A minibinder against a Ramlibacter thioesterase family protein

Target: MLRNALTAGLAFLQPRRPASGEFTCRFRVLPWDVGVRTFKTDRYLAVVESAQVDFVIRAGLLRRFLKEGIGWVNVVQAAHFARPLRLLDAYTVTTRVECADDKHAYASFRFATEAGVHATVLLKTKFKQGRRTIAPRELLGECPSEKPELVQPLDRLG

Starting binder, 63 residues: DEREVTATVRLRDKNGGEFNVVVTYTDDDDGDIEEAIEELARLFGFDPDDYKDVSVDIRVERR

Modelled complex:
């Protein structure tokens, strides 16, 4: 929760921008993020949640989500951990909505340092108001409809 | 009759890389999960011959 609160605070200080771009957050690997020496794999999803909060605020969606009771559900979470992040590493997480269809948005979250990409998380997400599924276009505006190769297997999952 | 099935698949390669997929199903007609996961793993560069460890965990919950 602390990471989410700090991320939200910083996101409020940033200019609002279209949902179709890339949104970069900066983090540092903290002691409670690591097991022995490296970033625990389950903690990547906690950081992705913070990146989603940043996205929702900086894309100008937070007020509507709160007023209309809109949330999201991650139906598929696929993560590739190519290289470990270590205690006190500074890293970025870059969020991009890769494409969307009438029911799901497909987003990537790239974890990187100056050495390159350490991990990639792909999410297939529904936006919901109560039990109603909201088409991503209604919230995010125009998104690419063509699914990139990396996203295509997710279409058959979840 | 709304059931949620969560499948977690973890793959580790001999080079120390890890691939993890968590899928939650509420619909019956999702196609071949195993084939889709294998395709995704290959796109991230996981060769089936290079897998060191495979683990699968399946959890079913009522909604």
């Amino acid at each position: 929760m602390l990471r989410n609160a700090l991320t939200a605070g910083l996101a409020f200080l940033q200019p609002r921008r279209p949902a179709s771009g890339e949104f970069t957050c900066r983090f540092r690997v903290l002691p409670w993020d690591v097991g022995v020496r490296t970033f625990k794999t389950d903690r990547y999803l906690a950081v992705v949640e913070s990146a989603q909060v940043d996205f929702v605020i900086r894309a100008g969606l937070l007020r509507r989500f709160l007023k209309e009771g809109i949330g999201w559900v991650n139906v598929v979470q696929a993560a590739h951990f190519a290289r470990p992040l270590r205690l006190l590493d500074a890293y970025t997480v870059t969020t991009r909505v890769e494409c969307a269809d009438d029911k799901h948005a497909y987003a990537s979250f790239r974890f990187a340092t100056e050495a390159g990409v350490h991990a990639t998380v792909l999410l297939k997400t529904k936006f919901k108001q109560g039990r109603r599924t909201i088409a991503p276009r209604e919230l995010l505006g125009e998104c690419p409809s063509e699914k990139p190769e990396l996203v295509q297997p997710l279409d058959r999952l979840g | 009759d709304e059931r949620e099935v969560t499948a977690t698949v973890r793959l580790r390669d001999k080079n120390g890389g890890e691939f993890n997929v968590v899928v939650t199903y509420t619909d019956d007609d999702d196609g071949d999960i195993e084939e889709a996961i294998e395709e995704l793993a290959r796109l991230f560069g996981f060769d089936p011959d290079d897998y060191k460890d495979v683990s699968v965990d399946i959890r079913v919950e009522r909604r």

The site on the target combines a strand, V75 to F81, a helical patch running from E149 toward L157, and nearby T120 and L122. The binder's second strand pairs with the target strand through backbone hydrogen bonds, and its helix covers the patch. Every structure and effect on binding here is a computational call, not a measurement. Each mutant is built on the incumbent, the best design so far. Substitutions are in the binder, and the residues they touch are the target's.

Mutant 1 is G17->L and F44->Q. G17 grazes F81, and F44 sits against H80, T120, L122 and L150. With these present, the binder's predicted hold on the target is about unchanged, and the incumbent stays. Q44 keeps only H80, while L17 reaches A82. The new contact may offset the lost ones.

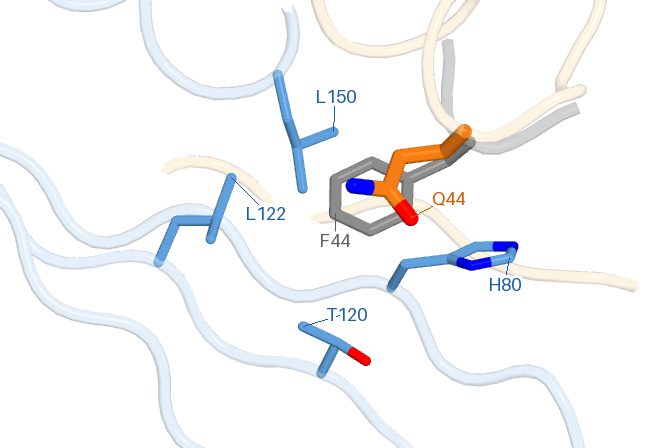
F44->Q beside target H80, T120, L122 and L150, with the old side chain gray, the new one orange and target residues blue. In every panel, a dashed line is a polar contact in that particular model; the description keeps to bonds found in a majority of the models.

Mutant 2 is T24->S, D27->Q, F44->D and F46->M. T24 pairs with the backbone of V75, D27 has no steady contact, and both phenylalanines touch H80. My read is a probable loss in predicted affinity, so the incumbent stays. No reliable pose emerges. A carboxylate in the largely nonpolar pocket of F44 is a plausible cause, though not an isolated one.

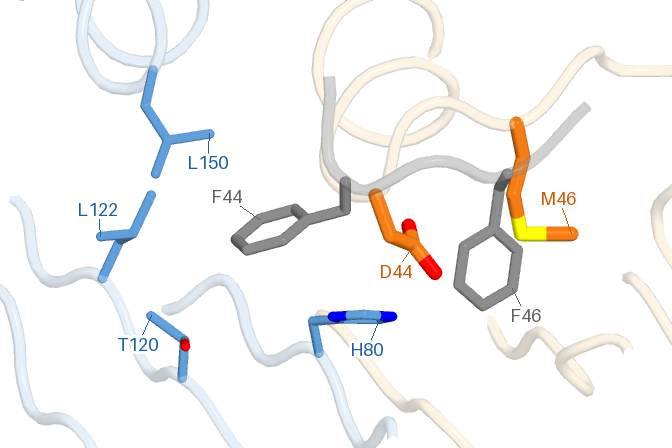
F44->D and F46->M, laid onto the earlier pose, near target H80, T120, L122 and L150.

Mutant 3 is E18->Q and Y25->L, both in the second strand. E18 pairs with F81 and rests on it, and Y25 lies against L157 and G158. Modelled affinity seems to match the incumbent's, and neither is kept. Q18 retains the backbone bond, which needs no charge. L25 loses steady contact, perhaps offset as binder N20 meets F81 and binder A36 meets R156.

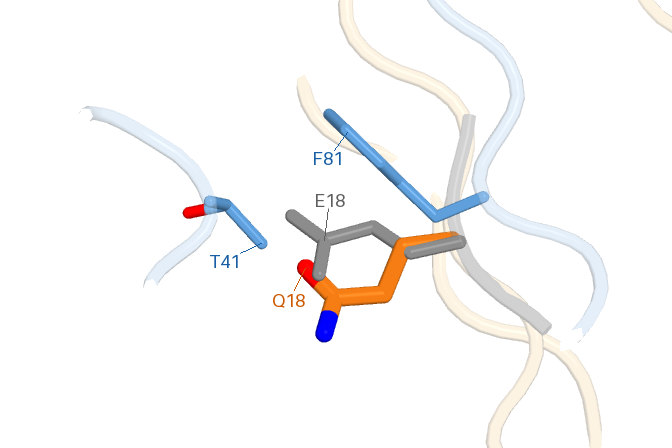
E18->Q near target T41 and F81.

Mutant 4 is L11->I, N20->T and A36->P. L11, in the first strand, has no steady contact, N20 pairs with A79, and helical A36 touches L157. Once these are in, the binder is predicted to bind more tightly, and this becomes the incumbent. I11 stays off the target, and T20 keeps the backbone bond. P36 spreads across P153, R156 and L157, and binder E35 gains a salt bridge to R156. The wider contact may help, as may the preference of threonine and isoleucine for strands.

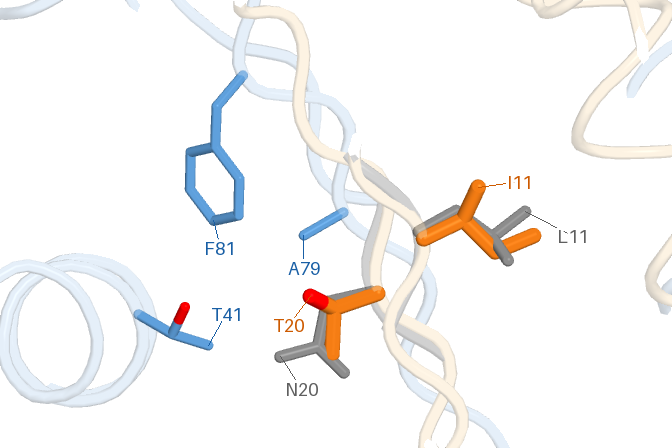
N20->T and L11->I, with target T41, A79 and F81.

Mutant 5 is V21->Q, V23->M, L40->Y and L43->R. The valines touch A78, V76 and L157, and the helical leucines cover E149, L150, P153 and L154 between them. Against the incumbent, computed affinity is far lower, and the mutant is dropped. It has no dependable pose. Larger and mostly more polar side chains probably crowd this hydrophobic layer.

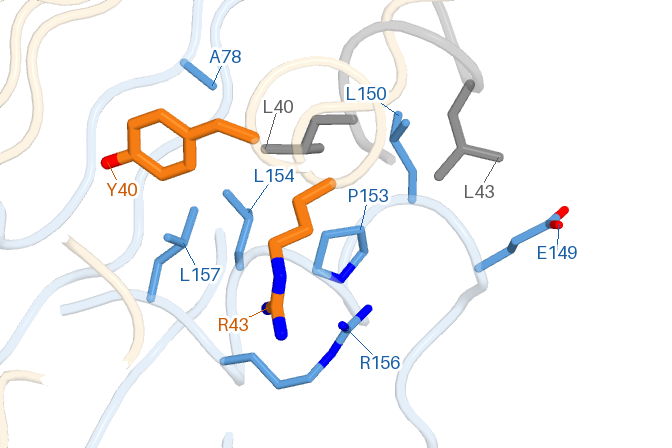
L43->R and L40->Y, laid onto the earlier pose, with target A78, E149, L150, P153 and L154.

Mutant 6 is I37->L and E39->R, in the helix. I37 touches L157, and E39 rests on P153 and forms a salt bridge with R156. The pair renders the binder less sticky in the prediction and is dropped. L37 keeps its contact. R39 hydrogen-bonds to Q152 but replaces the salt bridge with a positive charge near R156, the likelier cost.

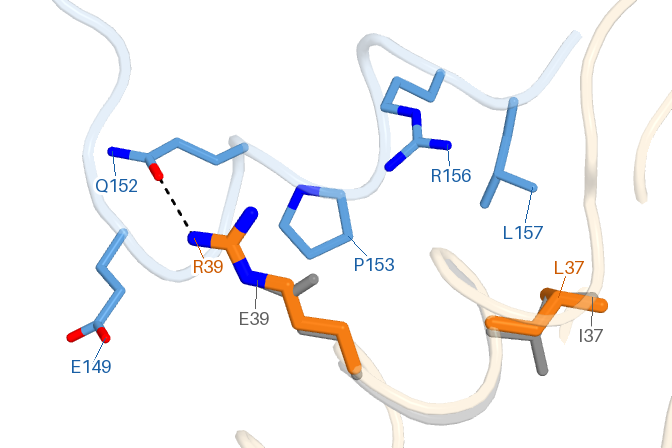
E39->R and I37->L, with target Q152, P153, R156 and L157.

Mutant 7 is T24->I and L43->V. T24 pairs with V75, and L43 covers E149, L150 and P153. With both present, the grip is expected to stay much the same, and so does the incumbent. V43 keeps the same partners, but the strand slips: I24 pairs with Q77, and binder T20 moves from A79 to F81. Backbone bonds seem to be traded with little net gain.

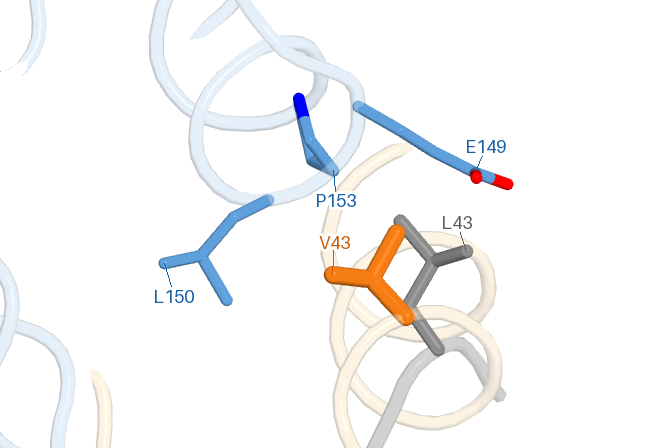
L43->V against target E149, L150 and P153.

Mutant 8 is E18->L, F19->H, Y25->F and T26->I, all in the second strand. E18 pairs with F81, F19 touches H80, Y25 now only brushes G158, and T26 has no steady contact. I read this as a probable gain in predicted affinity, and it becomes the incumbent. The pose shifts, with binder T20 taking over F81 while L18 and I26 only graze the target. H19 hydrogen-bonds to H80 and touches A82, and F25 settles on V76, L157 and G158. A polar ring at one end and a nonpolar ring at the other may suit the new alignment.

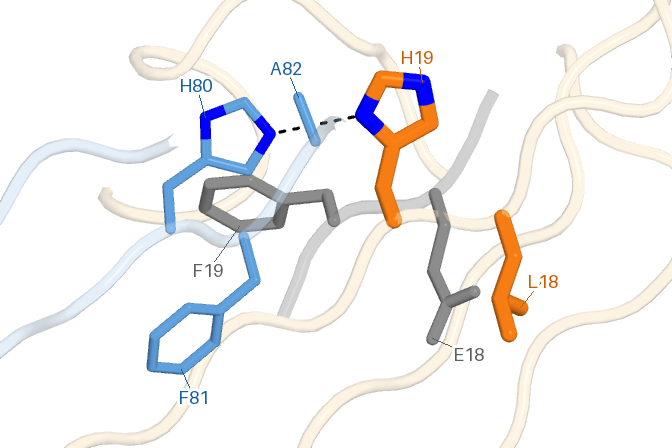
F19->H and E18->L, the old binder laid onto the new pose, with target H80, F81 and A82.

Mutant 9 is V21->A and E39->S. V21 now rests on H80, and E39 still touches P153 and bridges to R156. Modelled affinity appears far lower than the incumbent's, and both are discarded. A21 hardly reaches A79 and H80, S39 loses the bridge, and binder H19 leaves A82. Trimming both strand and helix probably leaves the interface underfilled.

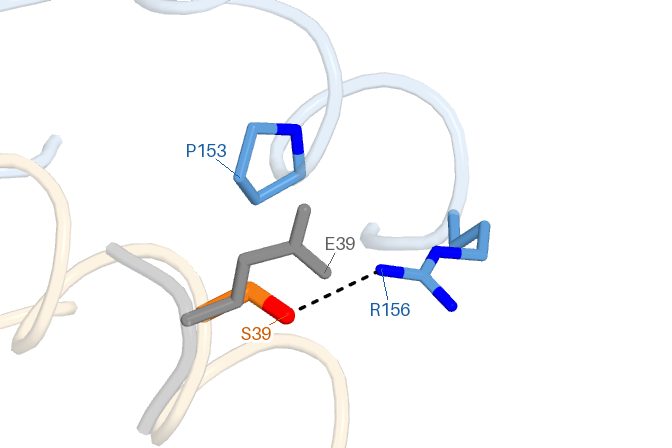
E39->S beside target P153 and R156.

Mutant 10 is A41->I and L43->V, in the helix. A41 has no steady contact, and L43 covers E149, L150 and P153. Once these are made, the binder is expected to bind more tightly, and it becomes the incumbent. I41 stays off the target, and V43 keeps the same partners. Binder L40 reaches A78, and binder F44 trades L150 for A79. The helix may seat better, but L43->V brings no gain in mutant 7, so it may depend on I41 or the altered strand.

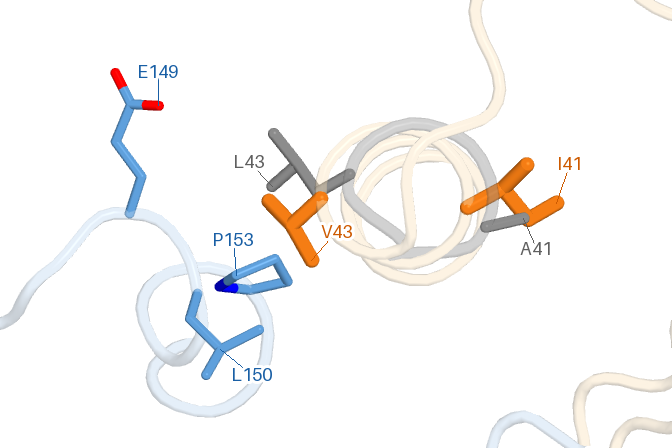
L43->V and A41->I, with target E149, L150 and P153.

Mutant 11 is P36->K, E39->D and F44->Y. P36 touches R156 and L157, E39 touches P153, and F44 contacts A79, H80, T120 and L122. Predicted affinity is far below the incumbent's, and the mutant is dropped. K36 keeps only L157, while D39 bridges to R156 but leaves P153. Y44 hydrogen-bonds to the A78 backbone and retains only H80 of its old partners. The new polar bonds apparently fail to repay the lost packing.

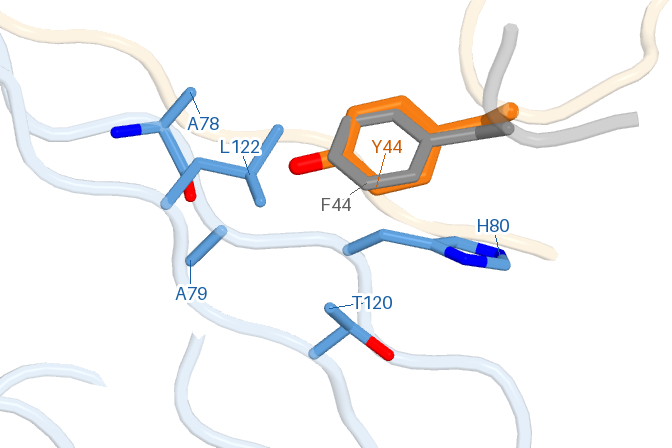
F44->Y among target A78, A79, H80, T120 and L122.

Mutant 12 is L18->A and E39->L. L18 grazes F81 and A82, and E39 rests on P153. These leave the modelled binder no more or less sticky, and the incumbent stays. Both new residues keep the same contacts. In this design, position 39 seems to need reach to P153 more than charge.

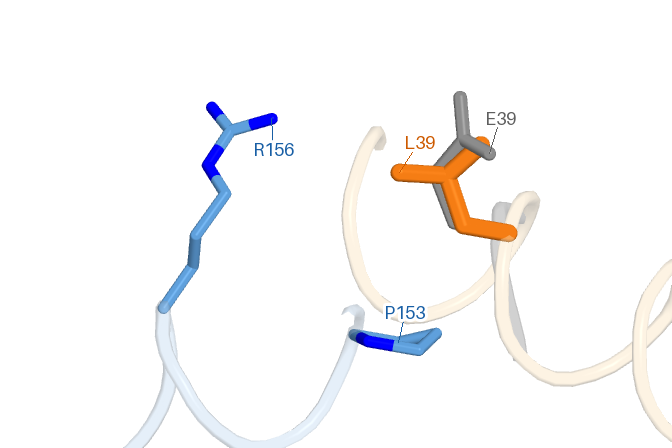
E39->L beside target P153 and R156.

Mutant 13 is E35->D and L40->M. E35 lies against R156 in a salt bridge, and L40 touches A78 and P153. With this pair present, the predicted hold is about the same, and neither is kept. The shorter D35 loses the bridge, while M40 adds L154. The two effects may cancel.

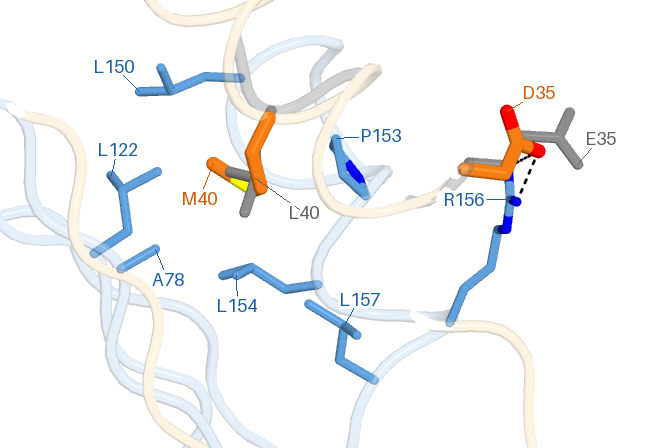
L40->M and E35->D, with target A78, P153, L154 and R156.

Mutant 14 is T24->I and F46->I. T24 now pairs with Q77, and F46, in the loop after the helix, touches H80. My read is a probable gain in computed affinity, making this the incumbent. Both isoleucines keep those contacts, binder F44 adds A78, and binder H19 loses A82. A smaller residue at 46 may let F44 settle, but the contacts explain little, and neither substitution is isolated.

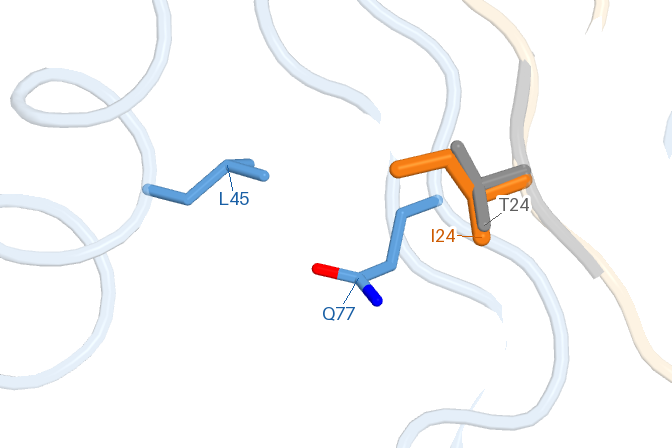
T24->I near target L45 and Q77.

Mutant 15 is R42->D and F44->M. Helical R42 forms a salt bridge with E149, and F44 contacts A78, A79, H80, T120 and L122. Predicted affinity seems lower than the incumbent's, and both are discarded. D42 has no steady contact, and M44 loses T120. An acid replacing the partner of E149 is a likely cost, and methionine may fill the pocket less well.

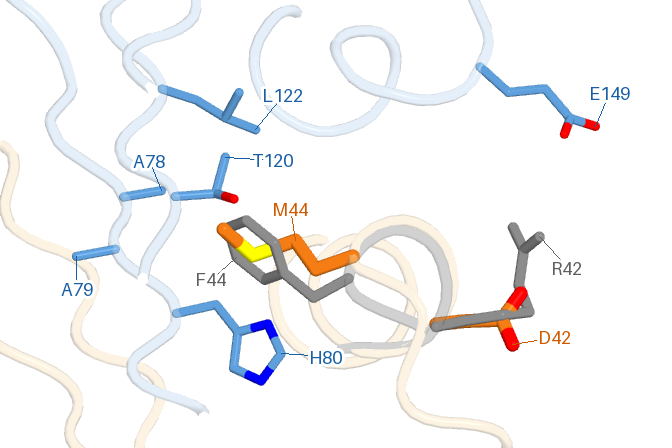
F44->M and R42->D, with target A78, A79, H80, T120, L122 and E149.

Mutant 16 is T20->A, P36->V, R42->E and I46->L. T20 pairs with F81, P36 touches R156 and L157, R42 bridges to E149, and I46 touches H80. Once these are in, the binder is predicted to bind far more loosely, and the incumbent stays. No convincing pose remains, so the cause is uncertain, though position 42 again turns acidic near E149.

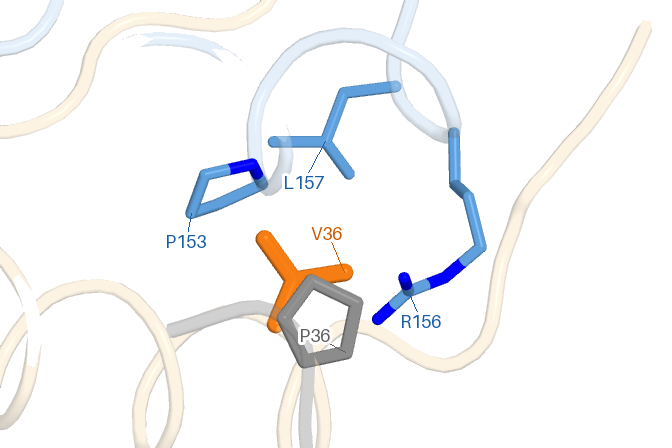
P36->V, laid onto the earlier pose, with target P153, R156 and L157.

The best design is mutant 14, which also carries the substitutions of mutants 4, 8 and 10. Its modelled interface is confident, and its predicted binding is far better than the starting binder's.

Final binder: DEREVTATVRIRDKNGGLHTVVVIFIDDDDGDIEEPIEELIRVFGIDPDDYKDVSVDIRVERR

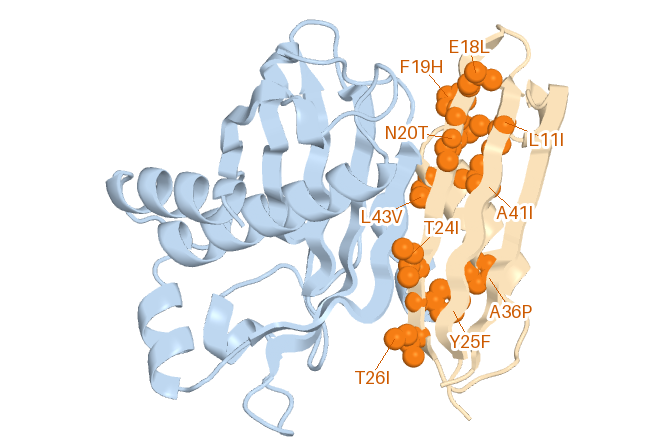
The final complex, target pale blue and binder pale orange, with side chains that differ from the start as orange spheres.

The predictions favor a binder strand whose positions 20, 22 and 24 pair with the backbone of target F81, A79 and Q77, using strand-friendly threonine, valine and isoleucine. Alongside them, histidine at 19 hydrogen-bonds to target H80, and phenylalanine at 25 covers target V76, L157 and G158. Position 18 is tolerant.

On the helix, they favor proline at 36, leucine or methionine at 40 and valine at 43 over the target's L150 to L157 patch. Phenylalanine at 44 fills the pocket by target H80, T120 and L122, with isoleucine at 46 also on H80. At the rim, glutamates at 35 and 39 meet target R156, and arginine at 42 meets target E149, although aspartate at 35 and leucine at 39 are tolerated.

The predictions argue against an acid at 42, a positive or short side chain at 39, shrinking 21, crowding the hydrophobic layer with large polar residues, and aspartate, tyrosine or methionine at 44. Each of these comes with other substitutions, so the individual blame remains an inference.